# Reading the interface between a minibinder and a thioredoxin family protein

The target, a thioredoxin family protein from Pseudoramibacter alactolyticus: MGSLGRQLKRRQRQMGEKIDRPRPRLGTDRLVIKVVGERKDECREMVANARRAVAIAGLDAEVRCVAGRGQGAAHRIFQTPGMLIDGRRIVMGRTLSMDAMLKTLKALGYTDEK

The starting design, a 94-residue minibinder: SEIDRLADRLARAKERRDAVGFQRTFAELMREIDRQPVSDAQLARVGEIVGSSLRKPLLENARDDPAAQAQVLREARAVAADPDMPGRSAFDLQ

Computed backbone of the complex, before any changes:
Amino acid sequence: MGSLGRQLKRRQRQMGEKIDRPRPRLGTDRLVIKVVGERKDECREMVANARRAVAIAGLDAEVRCVAGRGQGAAHRIFQTPGMLIDGRRIVMGRTLSMDAMLKTLKALGYTDEK
Amino acid sequence: SEIDRLADRLARAKERRDAVGFQRTFAELMREIDRQPVSDAQLARVGEIVGSSLRKPLLENARDDPAAQAQVLREARAVAADPDMPGRSAFDLQ
């Protein structure tokens, strides 16, 4: 039962990685939070904090790590680690706490508290 | 363009080891980059002036501030002590 489902999930993840190239956003697109660094290890704490904040907020969002040479500058992040929410630069050069991320999501209107 | 002018100023502040000027110019440059369309070449140039990490420029700009130097060195040692982290070339610790 689970073997076929796990194979399909792996294929879906691979296709999702191929489609994370820039494209116009529509109101039906899932929110993407990008954490940017030179190496994946540099992003580790911020990715963990972001995933926890998204889970606590009950928000349907993808947290994605973008690591590599030149990836910072290409995303307007000149101090790593950095974070973007829906393409908007939120911070660079420091890791945000989970509490700071929750406040940021609320301030940007991504939570149900209006 | 204003972004090119600010990038020139940023590079000069780095060359002169002007920590305050570098930090102020960088902040102004970030605001300008967020205010107007920016080409990939302009982003790459700014990245080259700053580097992939601000550690090296921060050490140069903090040479008269022992607390700031100690923080940058502490962060660099933490990276070097993690065997799963790829080493960063060109960041020299004193």

The site lay around a target loop carrying Arg76, Phe78, Gln79 and Thr80, with the strand residues Arg89, Val91 and Met92 nearby. At the start, binder helices 2 and 3 met the target's Arg76, Phe78 and Met92, and binder Asp34 formed a salt bridge with target Arg89.

All structures and binding effects here were computed, not measured. Each variant was built on and compared with the reference, meaning the best design up to that point.

## 1. L43M and M85F

Binder Leu43, in helix 3, rested against target Arg76 and Phe78, while Met85, in a loop, had no regular partner. By the model's reckoning, this variant was a far weaker binder than the reference. It could not be placed reliably on the target, and either substitution may have been responsible.

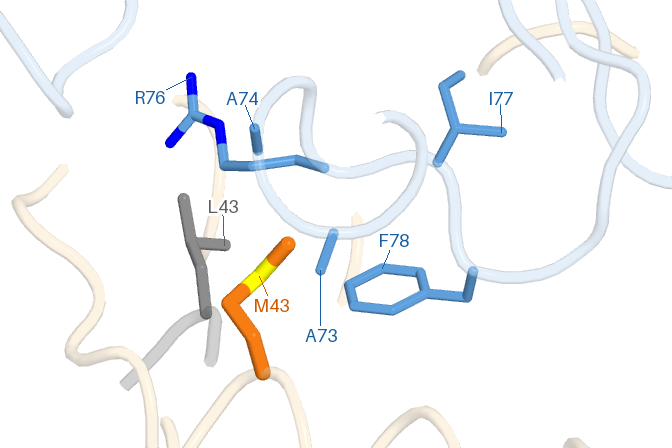
L43M near target Arg76 and Phe78, with the old side chain gray, the new one orange and the target's residues blue. In every panel, a dashed line is a polar contact in that particular model; the discussion ignores those that don't recur across predictions.

## 2. L43R

This time Leu43 changed alone, at the same spot against target Arg76 and Phe78. Checked in silico, L43R looked like a major downgrade, with no dependable binding geometry. Arginine probably suited neither neighbor, bringing a positive charge toward Arg76 and removing a compact hydrophobic surface from beside Phe78.

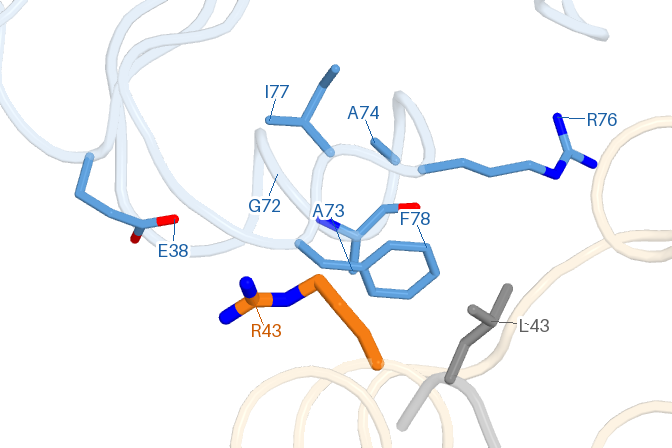
L43R near target Arg76, Ile77 and Phe78.

## 3. L29F

Leu29, in binder helix 2, had no consistent contact with the target. The L29F variant was expected to bind more tightly than the reference, and it was carried forward. The binder adopted a different pose, with Phe29 against target Phe78. The larger aromatic side chain plausibly reached a ring that leucine could not.

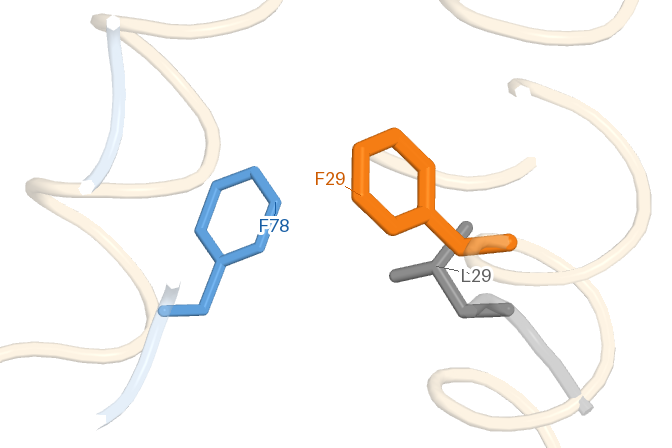
L29F beside target Phe78.

## 4. M30D and V46I

Binder Met30 lay against target Phe78, Arg89 and Met92, and Val46 met Phe78 from helix 3. Predicted recognition of the target was much poorer than in the reference, and no convincing complex emerged. Burying an aspartate among hydrophobic groups is the likelier cause, although the extra bulk of Ile46 was never tested separately.

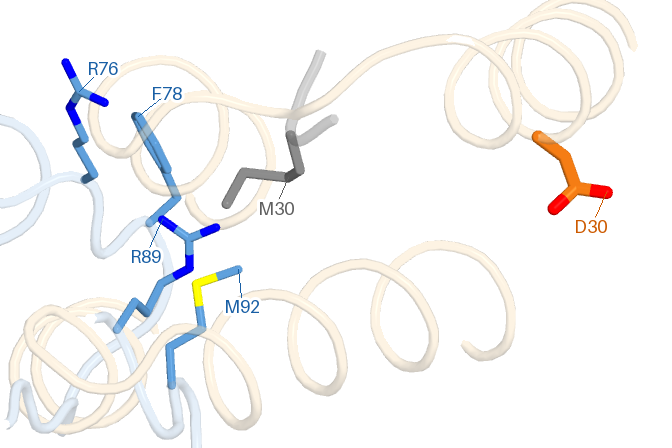
M30D overlaid on the earlier pose, near target Phe78, Arg89 and Met92.

## 5. S53D and G87D

Ser53 and Gly87 sat in binder loops, neither engaging the target consistently. The model rated this variant a stronger binder, and it became the reference. In a new pose, Asp53 grazed target Phe78 and Gln79, and Asp87 leaned on Met92. Negative charge may suit this arginine-rich surface, but the credit cannot be divided between the substitutions.

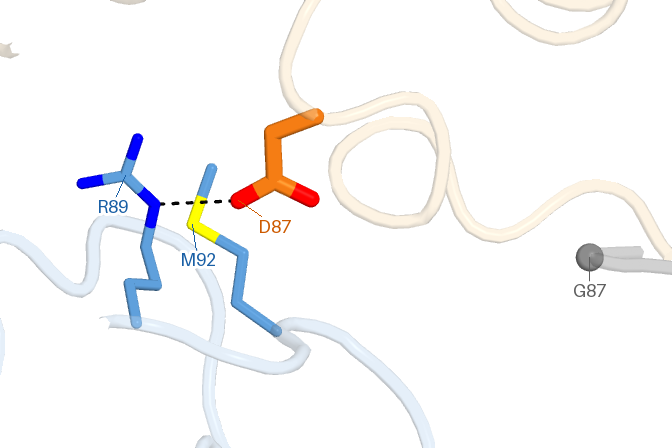
G87D near target Arg89 and Met92, with the old binder overlaid on the new pose.

## 6. D53L

The newly introduced Asp53 only brushed target Phe78 and Gln79. In silico, replacing it with leucine looked like a severe downgrade, leaving the binder's placement uncertain. So light a contact hardly explains this. Since serine had also allowed a modelled complex, the loop may need a small polar residue to hold its shape.

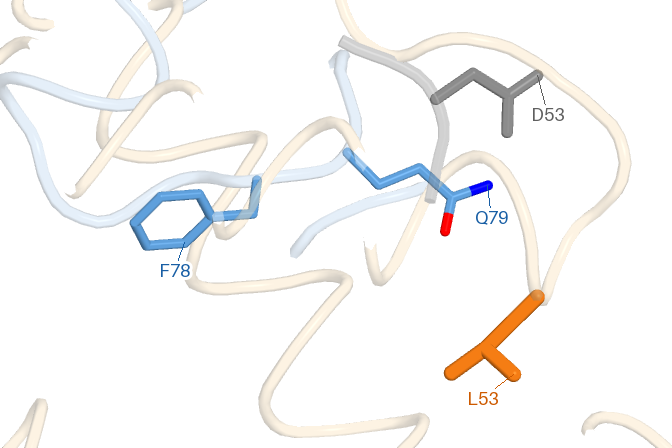
D53L overlaid on the earlier pose, near target Phe78 and Gln79.

## 7. L43W and D87N

In this reference, binder Leu43 touched target Arg76, and Asp87 touched Met92. The variant was expected to bind far less tightly, and the model found no trustworthy arrangement for it. Tryptophan may have been too bulky, or the loss of charge at position 87 may have mattered.

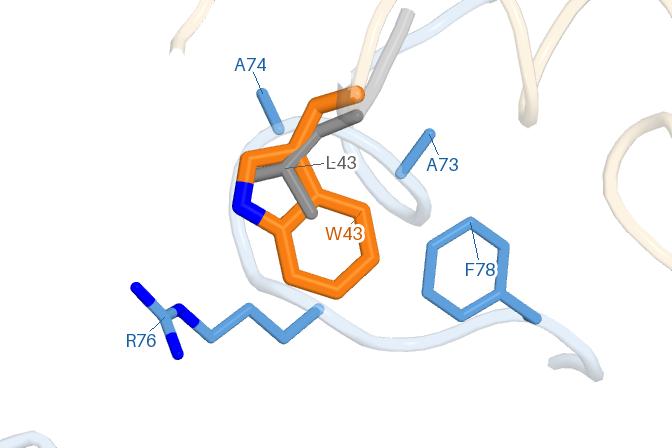
L43W overlaid on the earlier pose, near target Ala73, Ala74, Arg76 and Phe78.

## 8. I33Y and D87E

Binder Ile33 lay against target Arg76 and hydrogen-bonded to it through the backbone, while Asp87 met Met92. Computed recognition fell far below that of the reference, with no well-defined complex. Both substitutions lengthened a side chain already in contact, so crowding at either position is plausible.

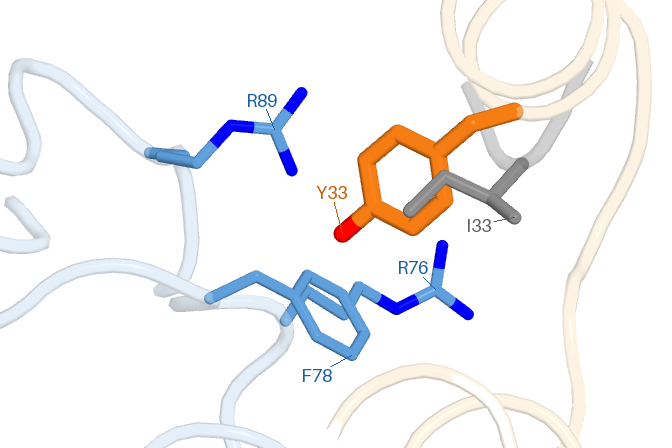
I33Y overlaid on the earlier pose, near target Arg76, Phe78 and Arg89.

## 9. E2R and N61F

Glu2, in binder helix 1, and Asn61, in helix 4, had no lasting target contacts. By the model's reckoning, the variant was a stronger binder, and both substitutions were kept. Neither new side chain engaged the target, but the pose shifted and binder Ile33 gained contact with target Phe78. The benefit was presumably indirect and could have come from either change.

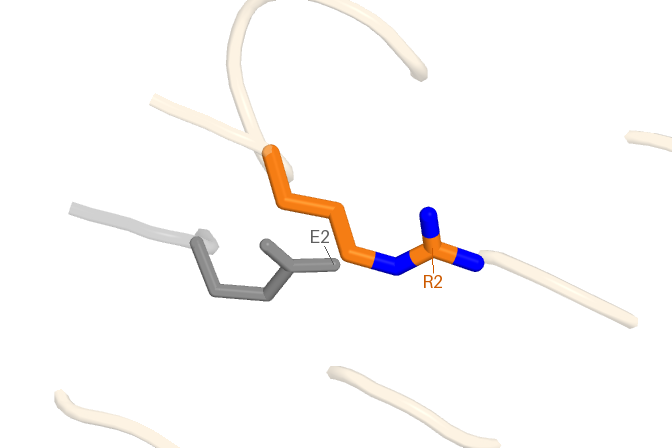
E2R, with no target residue close enough to be drawn.

## 10. L43W and F91Y

Binder Leu43 now touched both Arg76 and Phe78 on the target, and the loop residue Phe91 skimmed Gln79. Checked in silico, the pair looked like a large downgrade and gave no reliable docking. Tryptophan at 43 had now fared badly with two different companions, which casts suspicion on it without clearing Tyr91.

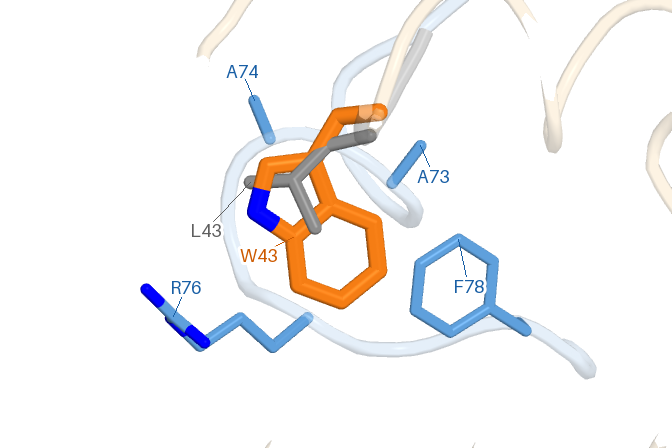
L43W overlaid on the earlier pose, near target Arg76 and Phe78.

## 11. I33D and L43V

Binder Ile33 and Leu43 both lay against target Arg76 and Phe78, with Ile33 adding its backbone hydrogen bond to Arg76. This variant was predicted to bind much less tightly than the reference, and its position on the target was unresolved. Both changes removed hydrophobic surface, which any attraction between Asp33 and the nearby arginines apparently could not replace.

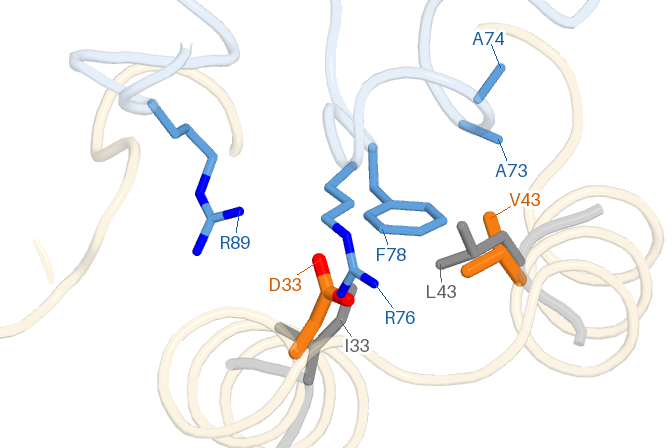
I33D and L43V overlaid on the earlier pose, near target Arg76, Phe78 and Arg89.

## 12. P57L

Pro57, in binder helix 4, had no regular target partner. Predicted recognition was about equal to that of the reference, so the substitution was not kept. Leu57 made no steady contact either, but the pose moved. The backbones of binder Leu54 and Arg55 gained hydrogen bonds to target Gln79, while Ile33 and Leu43 lost Phe78. Gains and losses may have cancelled.

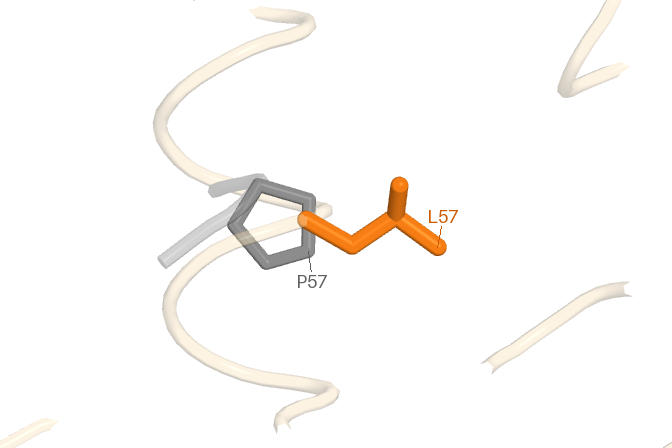
P57L, with no target residue near enough to show.

## 13. K56E

Lys56, also in helix 4, did not consistently touch the target. The model judged K56E a far weaker binder than the reference. Glu56 found no partner, and in the shifted pose binder Ile33 left target Phe78, while Ser52 lost its backbone-to-backbone hydrogen bond with target Thr80. The charge reversal may have disturbed the neighboring loop. Extra negative charge was evidently not helpful everywhere.

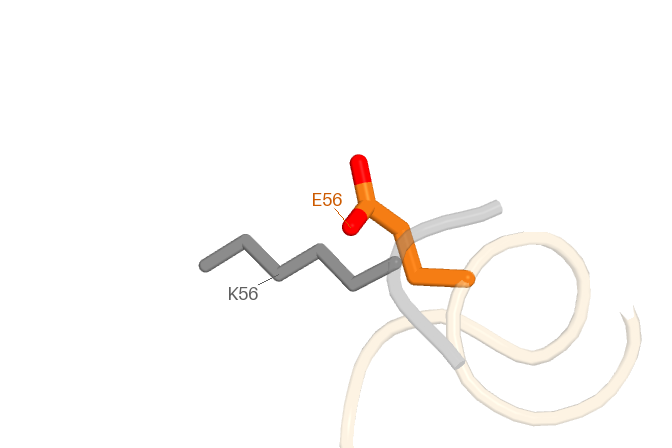
K56E, with no target residue within drawing range.

## 14. F29M

Binder Phe29 sat against target Phe78. In silico, methionine here looked like a downgrade. Met29 did not maintain the contact, and binder Leu43 lost Phe78 as well. Leucine had not reached the ring from this position either, suggesting a need for aromatic size and shape beyond simple hydrophobicity.

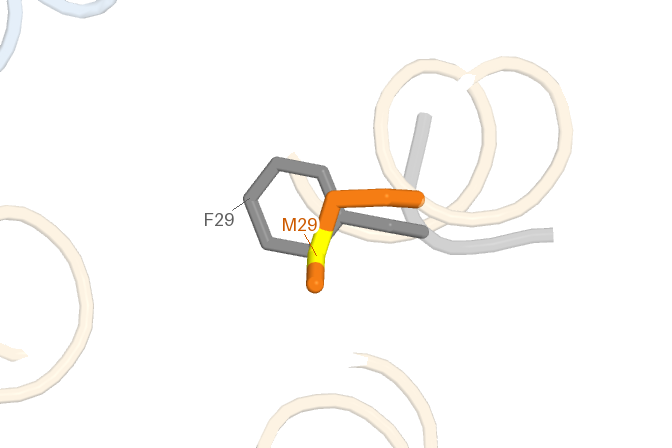
F29M with the old binder overlaid on the new pose and no target residue close enough to be drawn.

## 15. F26L

Phe26, one turn earlier in binder helix 2, touched target Phe78 and Met92. The F26L variant was expected to bind far less tightly than the reference. Leu26 held neither contact, the pose shifted, and binder Ile33 and Leu43 both came away from Phe78. The ring at 26 probably anchored the whole hydrophobic cluster.

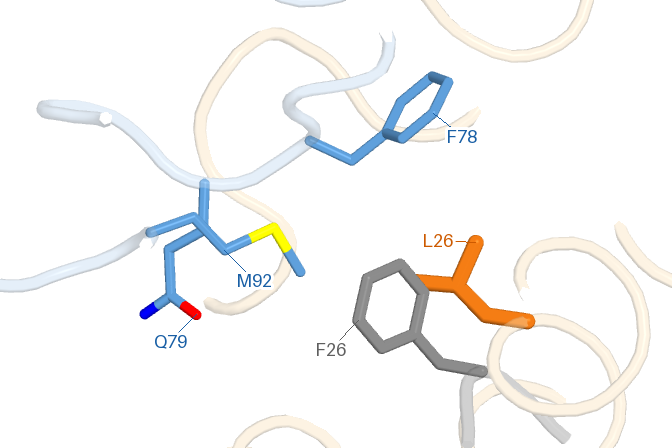
F26L near target Phe78, Gln79 and Met92.

## 16. Q23L

Gln23, in binder helix 2, had no stable contact with the target. With Q23L, predicted recognition improved, and the variant became the reference. Leu23 also stayed clear of the target, though the backbone of binder Met85 gained a hydrogen bond to target Gln7. Leucine may have steadied the helix or the binder's own packing, but the contacts offer no direct explanation.

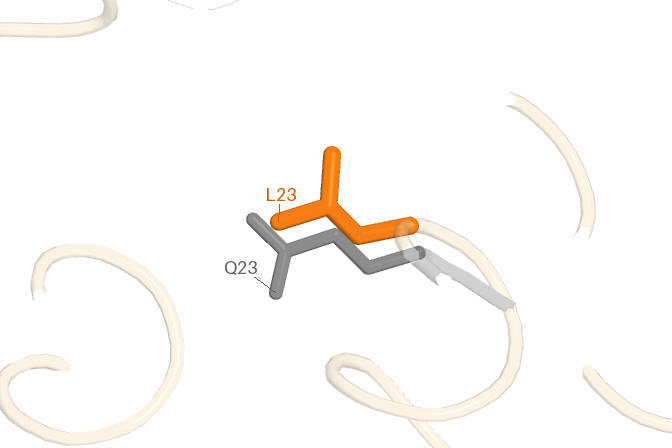
Q23L with the old binder overlaid on the new pose and no target residue near enough to show.

## 17. P57L

Pro57, still without a target partner, was changed again, now alongside Leu23. By the model's reckoning, this variant was a stronger binder than the reference, and it was carried forward.

Leu57 itself made no steady contact. The backbone of binder Leu54 again bonded to target Gln79, and binder Ser89 met target Val91. Meanwhile, binder Met30 lost target Met92, and binder Arg88 lost a hydrogen bond to target Ser3. Removing proline may have let the start of helix 4 settle toward Gln79. Unlike in variant 12, Ile33 kept hold of Phe78, which could explain why the same substitution paid off in this background.

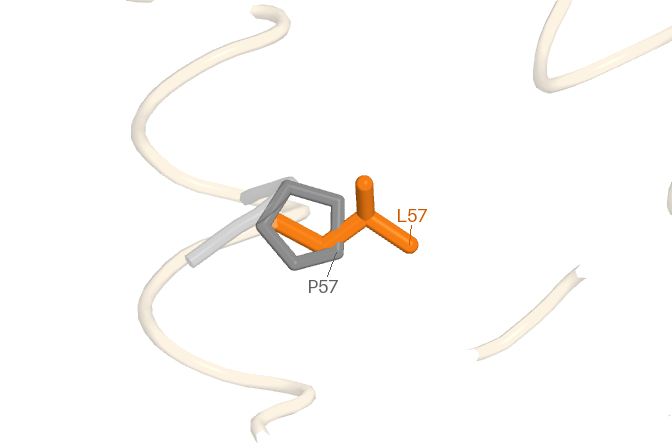
P57L, with no target residue close enough to be drawn.

## 18. V50K

Val50, in binder helix 3, lightly touched target Phe78. Checked in silico, V50K looked like a steep downgrade. Yet Lys50 lay against Phe78 and Gln79, hydrogen-bonding to the backbone of the former and also to the latter. Binder Met30, Val38 and Leu43 gained contacts too.

However, binder Ser52 lost its backbone pairing with target Thr80, and Leu54 no longer rested on Gln79. The long, charged side chain probably displaced this stretch, and the new contacts did not compensate.

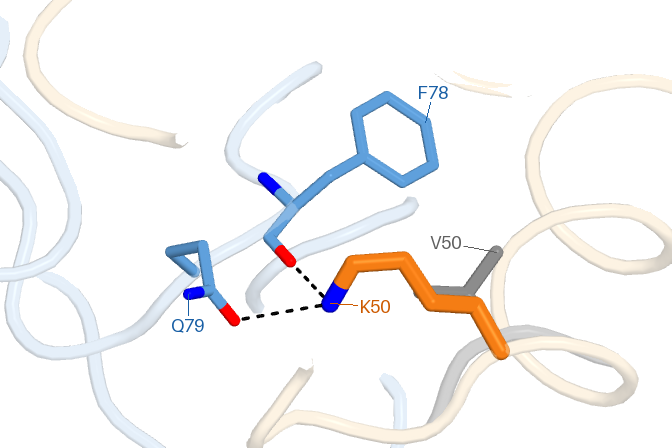
V50K near target Phe78 and Gln79, with the old binder overlaid on the new pose.

## 19. L43Y

Binder Leu43 rested against target Arg76. The L43Y variant was expected to bind less tightly than the reference. Tyr43 reached both Arg76 and Phe78, and binder Arg88 regained its bond to target Ser3. However, binder Ile33 lost its contacts with Arg76 and Phe78, including the backbone hydrogen bond. The larger ring seems to have taken its neighbor's place, consistent with a position that suits leucine's particular shape.

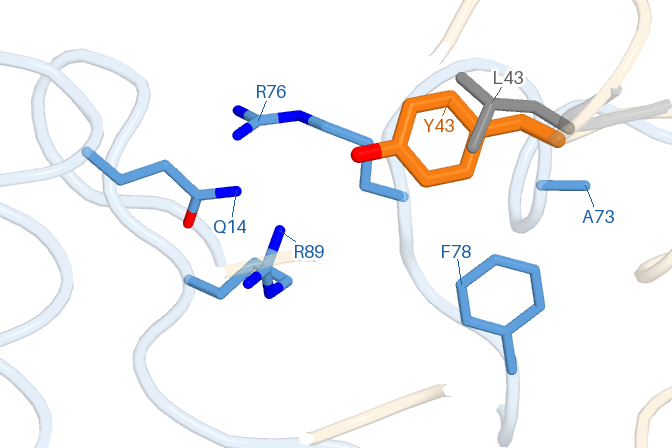
L43Y near target Arg76, Phe78 and Arg89, with the old binder overlaid on the new pose.

## What this target wants from a binder

The best design was variant 17, carrying E2R, Q23L, L29F, S53D, P57L, N61F and G87D. It was predicted to bind far better than the start, with a confidently modelled interface.

Its sequence: SRIDRLADRLARAKERRDAVGFLRTFAEFMREIDRQPVSDAQLARVGEIVGSDLRKLLLEFARDDPAAQAQVLREARAVAADPDMPDRSAFDLQ

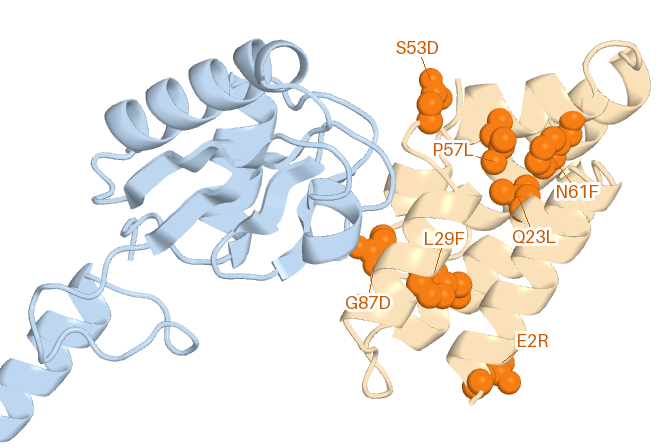
The whole final complex, with the target pale blue, the binder pale orange and the side chains that differ from the start as orange spheres.

The predictions favored a hydrophobic cradle for target Phe78, built from binder Phe26, Phe29, Met30, Ile33 and Val46. Positions 26 and 29 did best with aromatic rings. Ile33 and Leu43 lay against target Arg76, and no replacement for either helped, although only arginine and tyrosine at 43 were tested alone.

Polar contacts surrounded this core. Binder Asp34 and Asp87 formed salt bridges with target Arg89, as binder Glu48 did with target Arg69. Binder Ser52 paired with the backbone of target Thr80, and the backbones of Leu54 and Ala90 bonded to target Gln79. The binder's Asp87, Ser89 and Ala90 also covered the target strand at Val91 and Met92.

The predictions argued against placing charge in or beside the cradle, shrinking its rings, putting leucine at 53 or reversing the charge at 56. They favored keeping the Ile33 and Ser52 backbone bonds over adding new contacts at their expense. Positions away from the interface, such as 23 and 57, were also worth varying, provided each change was judged in the design that would carry it.